Side-chain swaps in a minibinder against a bacterial DUF1508 protein

The target is a bacterial DUF1508 domain-containing protein.

Target sequence: MAGWYELHKSSDGQFRFVLKAGNAETILTSELYRARSSAENGIASVQANCGADERYERKTASNGKAYFNLKAANHQVIGTSQMYASDQSRDAGIASVKSNGGSTTVKDFTEGKQAG

Starting binder sequence: DRPITDAEFDFMMRVMNAVLNGRRPSRRTRRRYLRLFRRMRATGSGDEDEVMMFRVVAAEIAD

The two are predicted to dock like this:
């Protein structure tokens, strides 16, 4: 089941992307970028790196919840997961990124349209 | 300024997840989130990845 990327523009005019699983769950979130092209480059970086186990960094948040980063070869974090209640669900999230990150579908929400 | 409590952190996480999934919190919820984020920044709470995620949401809801 192929997920998709969404390109969003925040109220301060910055850009970000998310990766969605087929059930519409958000499985990766990018940082904020000043330029749309930077967010698009971030999407390409996820596509290039999502299949490689060594790019995933497992982490524990300050409240004890599990999460992960996906990193590029230059060690930059490309995207960060949501917070999971367990290591097991965090690892399922990694598997979901591996399954969906190759998607070439990008939905553009930066123009404020509500037609989906 | 005191550090963010575990309960306050969990609140911020819940708001973050809702916003990332396209929901817009109430005005009261947005104000509380932004106050907590400012306090988090002021006290140095949370690691770099956590701060980045909370900042993304703060930018979405600040208006």
């Amino acid at each position: 089941m192929a997920g998709w990327y969404e390109l969003h523009k925040s109220s301060d005019g910055q850009f970000r992307f998310v990766l969605k699983a087929g059930n519409a769950e958000t499985i990766l979130t990018s940082e904020l970028y000043r330029a749309r092209s930077s967010a698009e480059n971030g999407i390409a970086s996820v596509q290039a790196n999502c299949g490689a186990d060594e790019r995933y960094e497992r982490k524990t948040a300050s409240n004890g919840k599990a999460y992960f980063n996906l990193k590029a070869a230059n060690h930059q974090v490309i995207g960060t997961s949501q917070m999971y209640a367990s290591d097991q669900s965090r690892d399922a999230g990694i598997a979901s990124v591996k399954s969906n990150g190759g998607s070439t579908t990008v939905k553009d929400f930066t123009e404020g349209k509500q037609a989906g | 300024d005191r550090p963010i409590t575990d309960a306050e952190f969990d609140f911020m996480m819940r708001v973050m997840n809702a916003v990332l999934n396209g929901r817009r919190p109430s005005r009261r919820t947005r104000r509380r989130y932004l106050r907590l984020f400012r306090r988090m920044r002021a006290t140095g709470s949370g690691d770099e990845d956590e701060v980045m995620m909370f900042r993304v949401v703060a930018a979405e809801i600040a208006d």

All structures here are models, and the effects on binding are estimates drawn from them that have not been tested experimentally.

The first variant is E60Y+A62P, near the end of the binder's third helix. Glu60 forms a salt bridge with the target's Arg16, and Ala62 makes a backbone hydrogen bond to the target's Ser11. Predicted affinity falls, so the starting design remains the parent sequence. The model cannot place this variant reliably on the target. Tyrosine lacks the charge for a salt bridge, and proline has no backbone NH and tends to disrupt helices, so either swap could be responsible.

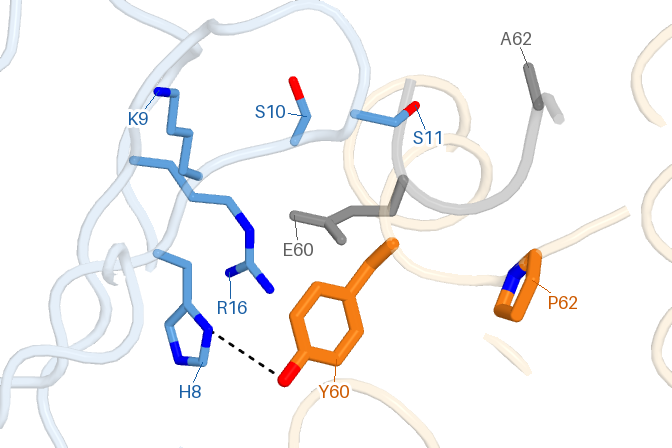
E60Y+A62P near target Ser10, Ser11 and Arg16, with old side chains in gray, new ones in orange and target residues in blue. Throughout, dashed lines are the polar contacts of just the one model drawn; a bond that most other predictions lack is treated as absent in the text.

E50R changes a third-helix glutamate that rests against the target's Ala61 and Ser62 and hydrogen bonds to both the side chain and backbone of Ser62. The swap is predicted to impair binding and is dropped. No dependable bound structure emerges. A likely reason is that the carboxylate accepts hydrogen bonds from this target loop, whereas arginine's side chain is a donor.

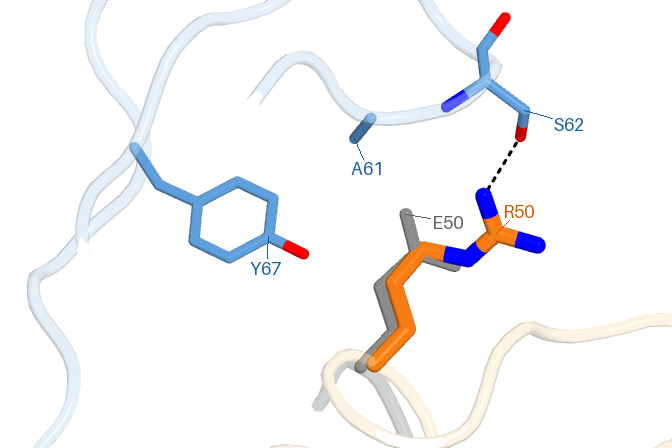
E50R beside target Ala61, Ser62 and Tyr67.

Next comes A59L, in the same helix, where alanine's contact is a backbone hydrogen bond to the target's Ser11. Predicted affinity rises, and this variant becomes the parent sequence. Leu59 keeps that bond and adds contact with target Ser10, Asp12 and Leu32, probably covering surface that a methyl group cannot reach. Elsewhere, binder Met13 gains contact with target Asn63 and binder Leu20 with target Lys20 and Thr26, while binder Val56 loses target Glu31.

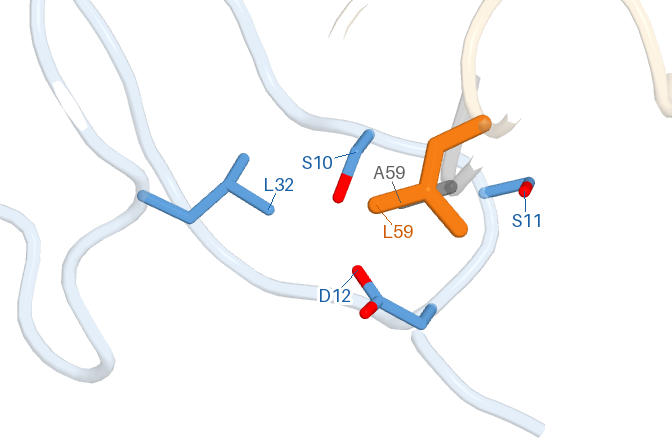
A59L among target Ser10, Ser11, Asp12 and Leu32.

In the binder's first helix, N17Q lengthens an asparagine that lies against the target's Gln82. Predicted affinity falls sharply, and Asn17 stays. The variant's position on the target is uncertain. Since the amide is preserved and only a methylene is added, the site may have little tolerance for extra length, though the original contact alone does not explain so large a loss.

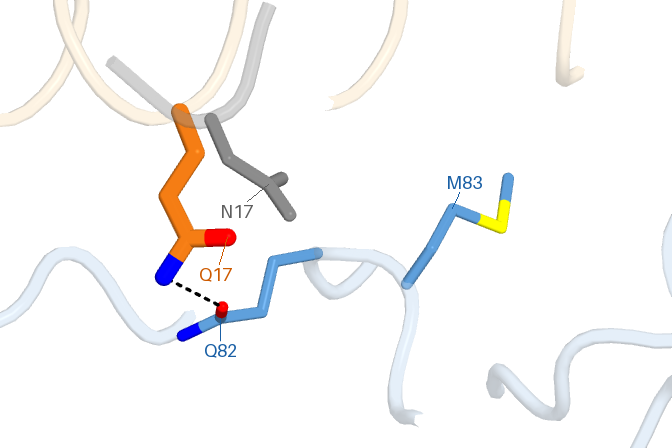
N17Q next to target Gln82 and Met83.

D49S+M52L alters the third helix. Asp49 forms a salt bridge with target Lys59, hydrogen bonds to Tyr67 and Asn69, and leans on Tyr67, although it also sits near the like-charged Glu57. Met52 touches target Ser30 and Glu31. Together the swaps are predicted to impair binding, and neither is kept. Ser49 retains the Tyr67 contact and the Asn69 bond but loses the salt bridge and the Tyr67 hydrogen bond, while Leu52 reaches only Glu31. A salt bridge between binder Asp63 and target Lys113 also disappears. The thinner set of contacts may account for the drop, but it cannot be assigned to either swap.

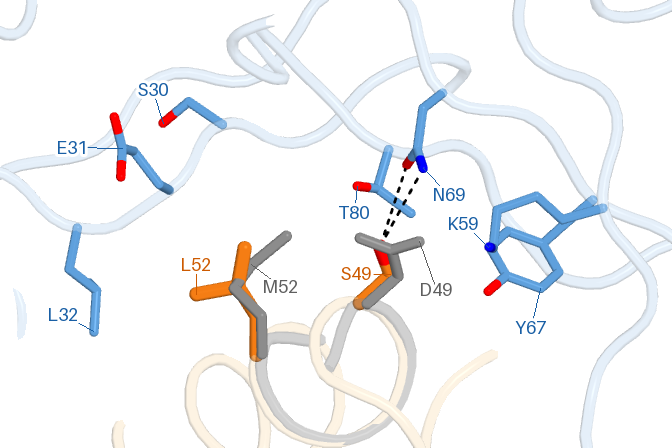
D49S+M52L with target Ser30, Glu31, Lys59, Tyr67 and Asn69.

F9G removes a first-helix aromatic ring that sits against the target's Ser62. Predicted affinity holds about steady, and the parent sequence keeps Phe9. Gly9 only grazes target Asn63, binder Leu59 loses its contact with target Leu32, and the Asp63 bridge to target Lys113 is absent. Apparently the ring adds little net benefit here.

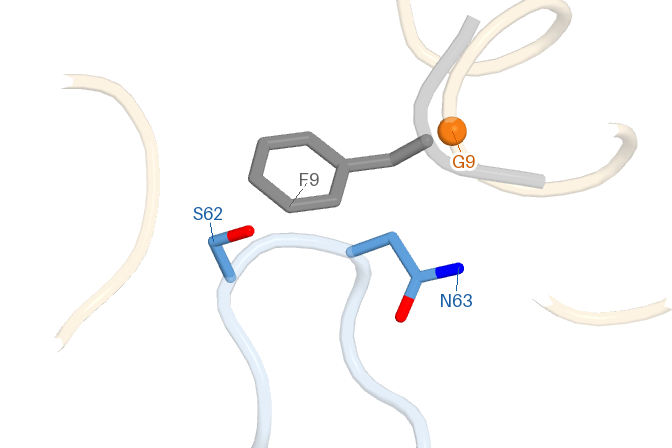
F9G opposite target Ser62 and Asn63.

E50D shortens the binder glutamate that contacts target Ala61 and hydrogen bonds to Ser62. This is predicted to impair binding severely, so Glu50 is retained. The model settles on no trustworthy arrangement of the complex. Aspartate preserves the charge but probably cannot deliver its carboxylate to Ser62. Taken with E50R, this suggests that the position needs both glutamate's hydrogen-bond acceptors and its reach.

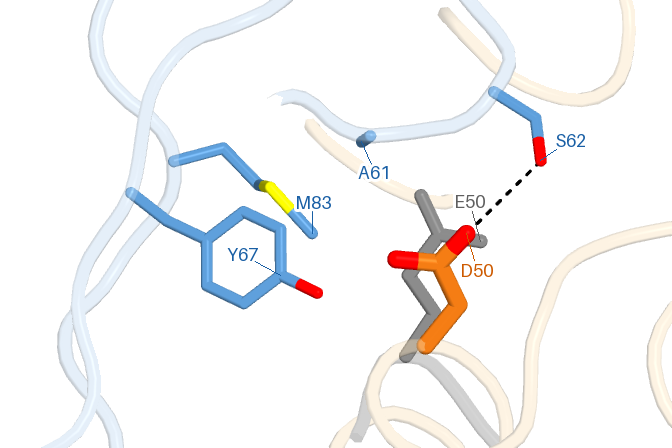
E50D near target Ala61, Ser62, Tyr67 and Met83.

D49R reverses the charge of the binder aspartate that pairs with target Lys59 and hydrogen bonds to Tyr67 and Asn69. Predicted affinity is essentially unchanged, and the swap is not adopted. Arg49 gives up those polar interactions and lies along target Tyr67 and Val77, and the Asp63 bridge to target Lys113 is again missing. The new nonpolar contact, plus relief from repulsion by target Glu57, may offset the losses. Evidently the Lys59 salt bridge is dispensable in the model.

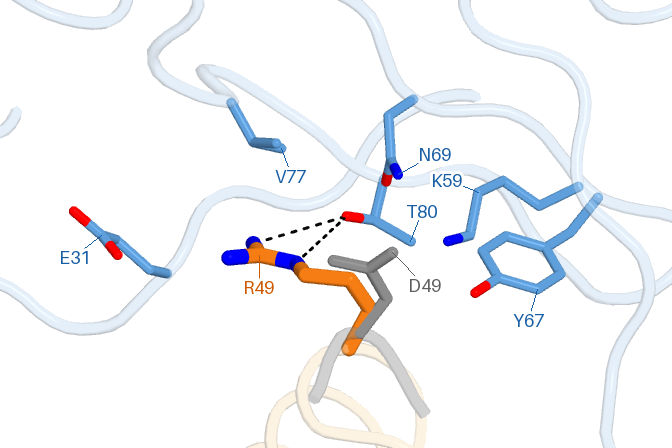
D49R with target Lys59, Tyr67, Asn69 and Val77.

Back in the first helix, D10Y replaces an aspartate that hydrogen bonds to the target's Asn63. A large fall in predicted affinity follows, and the parent sequence stands. The variant cannot be positioned with any certainty. A bulky ring probably cannot reproduce the short polar contact, and it may crowd the target loop.

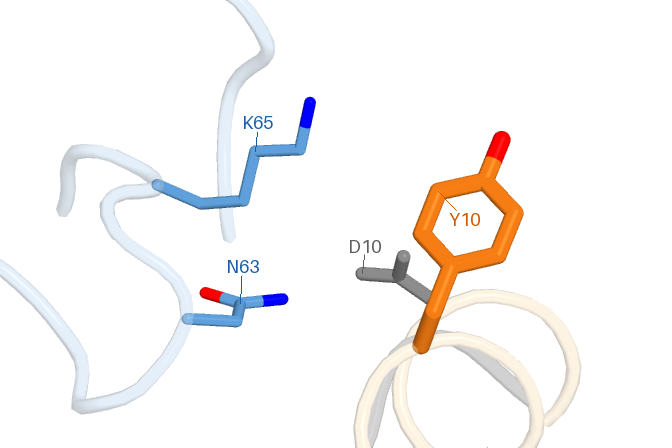
D10Y beside target Asn63 and Lys65.

L59E puts a charge in place of the binder leucine that touches target Ser10, Asp12 and Leu32 and bonds to Ser11 through its backbone. Predicted affinity falls steeply, so Leu59 stays. There is no reliable bound model to inspect, but glutamate would bring a negative charge near target Asp12 and give up leucine's nonpolar surface, both plausible costs.

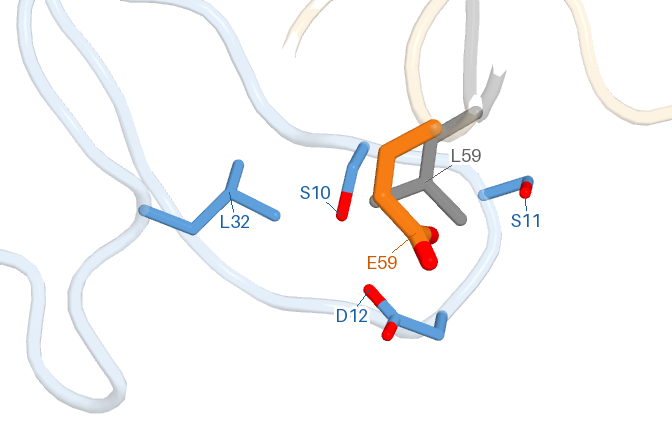
L59E among target Ser10, Ser11, Asp12 and Leu32.

D6R changes a first-helix aspartate that only brushes the target's Ser62 and Asn63. The swap is predicted to improve binding and joins A59L in the parent sequence. Arg6 lies against Asn63 and hydrogen bonds to its backbone, so a long donor side chain seems to reach a partner that aspartate could not use. Binder Arg55 also gains a salt bridge to target Asp12, while the backbone bond from Leu20 to target Lys20 and the bridge from Asp63 to target Lys113 are lost.

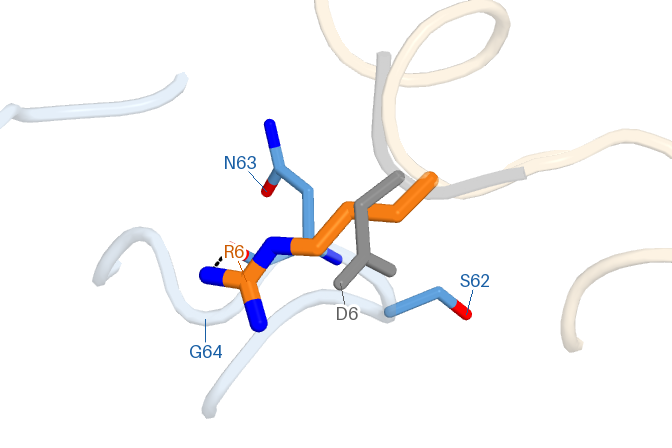
D6R alongside target Ser62, Asn63 and Gly64.

D47S+V56I combines a loop swap with one in the third helix. Binder Asp47 has only marginal contact with target Ser62 and Tyr67, and Val56 sits against target Arg16 and Leu32. Predicted affinity rises, and both swaps enter the parent sequence. The new residues have the same partners as the old ones. Meanwhile, binder Met13 loses target Ala61, and Arg55 loses its Asp12 bridge and its close contact with Leu32. Isoleucine may fill its space better, or removing the loop charge may help, but the contacts do not explain the gain and neither swap is tested alone.

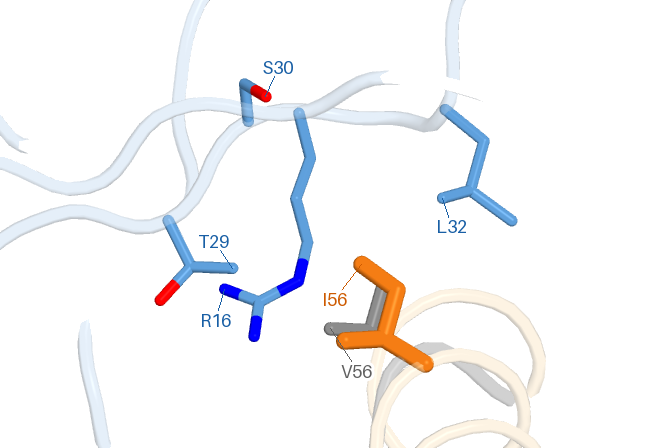
V56I with target Arg16, Thr29, Ser30 and Leu32.

F9L revisits the binder phenylalanine that rests on target Ser62. Here predicted affinity rises, and Leu9 is carried forward. It contacts both Ser62 and Asn63, while binder Met13 regains target Ala61 and binder Asn17 gains a hydrogen bond to the backbone of target Met83. Given that glycine was neutral in an earlier parent sequence, leucine may offer useful contact without the ring's bulk, letting the first helix seat better.

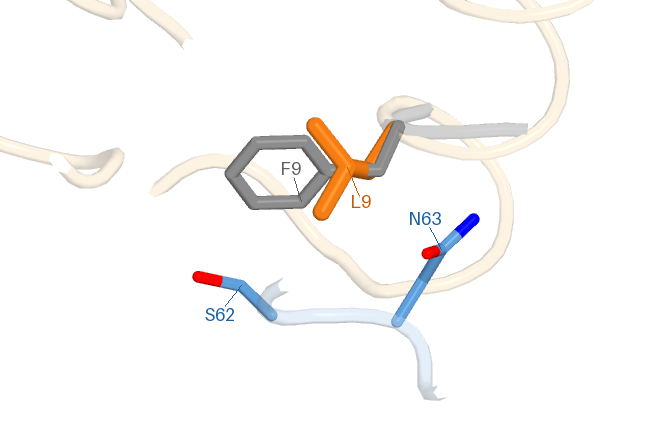
F9L opposite target Ser62 and Asn63.

R55E+L59E adds acidic residues to the third helix. At this stage Arg55 just skims target Leu32, and Leu59 contacts target Ser10 and Asp12 and makes its backbone bond to Ser11. The pair is predicted to impair binding and is discarded. Glu55 has no persistent target contact, and Glu59 hydrogen bonds to Ser11 and its backbone but leaves Ser10 and Asp12. Binder Glu50 gains contact with target Ala61, while binder Asn21 loses its bond to target Thr26. The drop is consistent with glutamate being a poor fit near Asp12, although it is milder than for L59E alone. The parent sequences differ, so R55E cannot be credited with softening it.

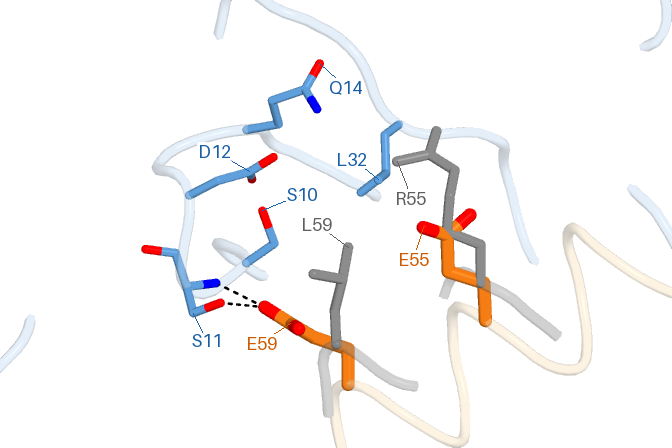
R55E+L59E near target Ser10, Ser11, Asp12 and Leu32.

N21K replaces a first-helix asparagine that hydrogen bonds to the backbone of target Thr26. Predicted affinity falls by a wide margin, and Asn21 is kept. The model gives no convincing placement for this variant. A backbone partner demands precise geometry, which a compact amide probably supplies better than a long, flexible lysine.

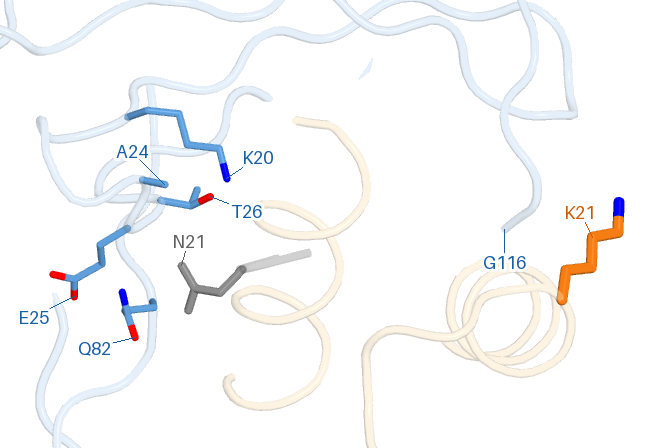
N21K laid onto the parent sequence's pose, near target Lys20, Ala24, Glu25 and Thr26.

D49E extends the binder aspartate that bridges to target Lys59 and hydrogen bonds to Tyr67 and Asn69. This swap is predicted to impair binding, leaving the parent sequence unchanged. Glu49 keeps the salt bridge, the Asn69 bond and contact with Tyr67, but it loses the Tyr67 hydrogen bond and sits close to target Glu57. Serine and arginine also lost that bond, and only the arginine variant, which added contact with Val77, held its predicted affinity. The position may therefore need either aspartate's exact fit or a compensating contact.

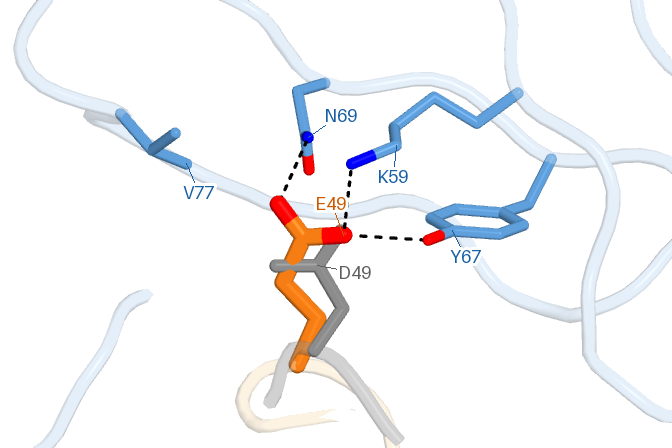
D49E with target Lys59, Tyr67, Asn69 and Val77.

The best design overall carries D6R+F9L+D47S+V56I+A59L. Its predicted affinity is far higher than that of the starting binder, and its interface is modeled with confidence.

Final binder sequence: DRPITRAELDFMMRVMNAVLNGRRPSRRTRRRYLRLFRRMRATGSGSEDEVMMFRIVALEIAD

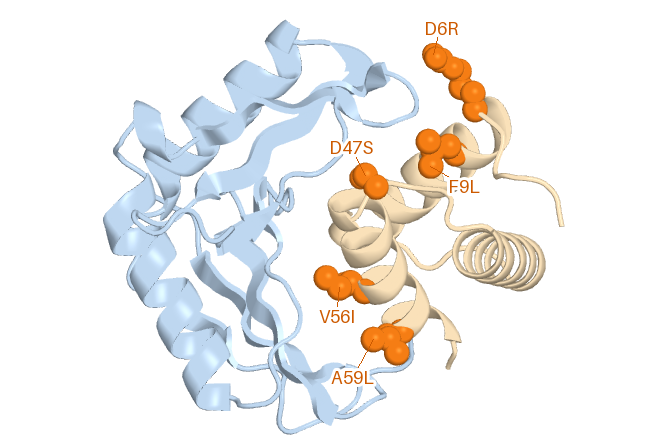
The final complex, with the target in pale blue, the binder in pale orange and the side chains that differ from the start as orange spheres.

For this target, the predictions favor a binder that engages the Ser62 and Asn63 loop from both contacting helices: a long donor such as arginine at position 6, leucine at 9, aspartate at 10 and glutamate at 50. They also favor compact amides at binder positions 17 and 21, facing the backbone of target Met83 and Thr26. Aspartate suits position 49, beside target Lys59, Tyr67 and Asn69, though arginine is tolerated.

Nonpolar binder residues supply much of the rest. The predictions favor leucine at 59 against target Ser10 and Asp12, and isoleucine at 56 against Arg16 and Leu32, the latter supported only together with Ser47. Binder Met13, Met16, Leu20, Met52 and Met53 also line the modeled interface, and Glu60 pairs with target Arg16, but none was varied alone. The predictions argue against glutamate at 59, tyrosine at 10, arginine at 50, lysine at 21 and the Tyr60 and Pro62 combination. They also disfavor seemingly conservative changes of length at 17, 49 and 50, where the distance a polar group must span appears to matter as much as its chemistry.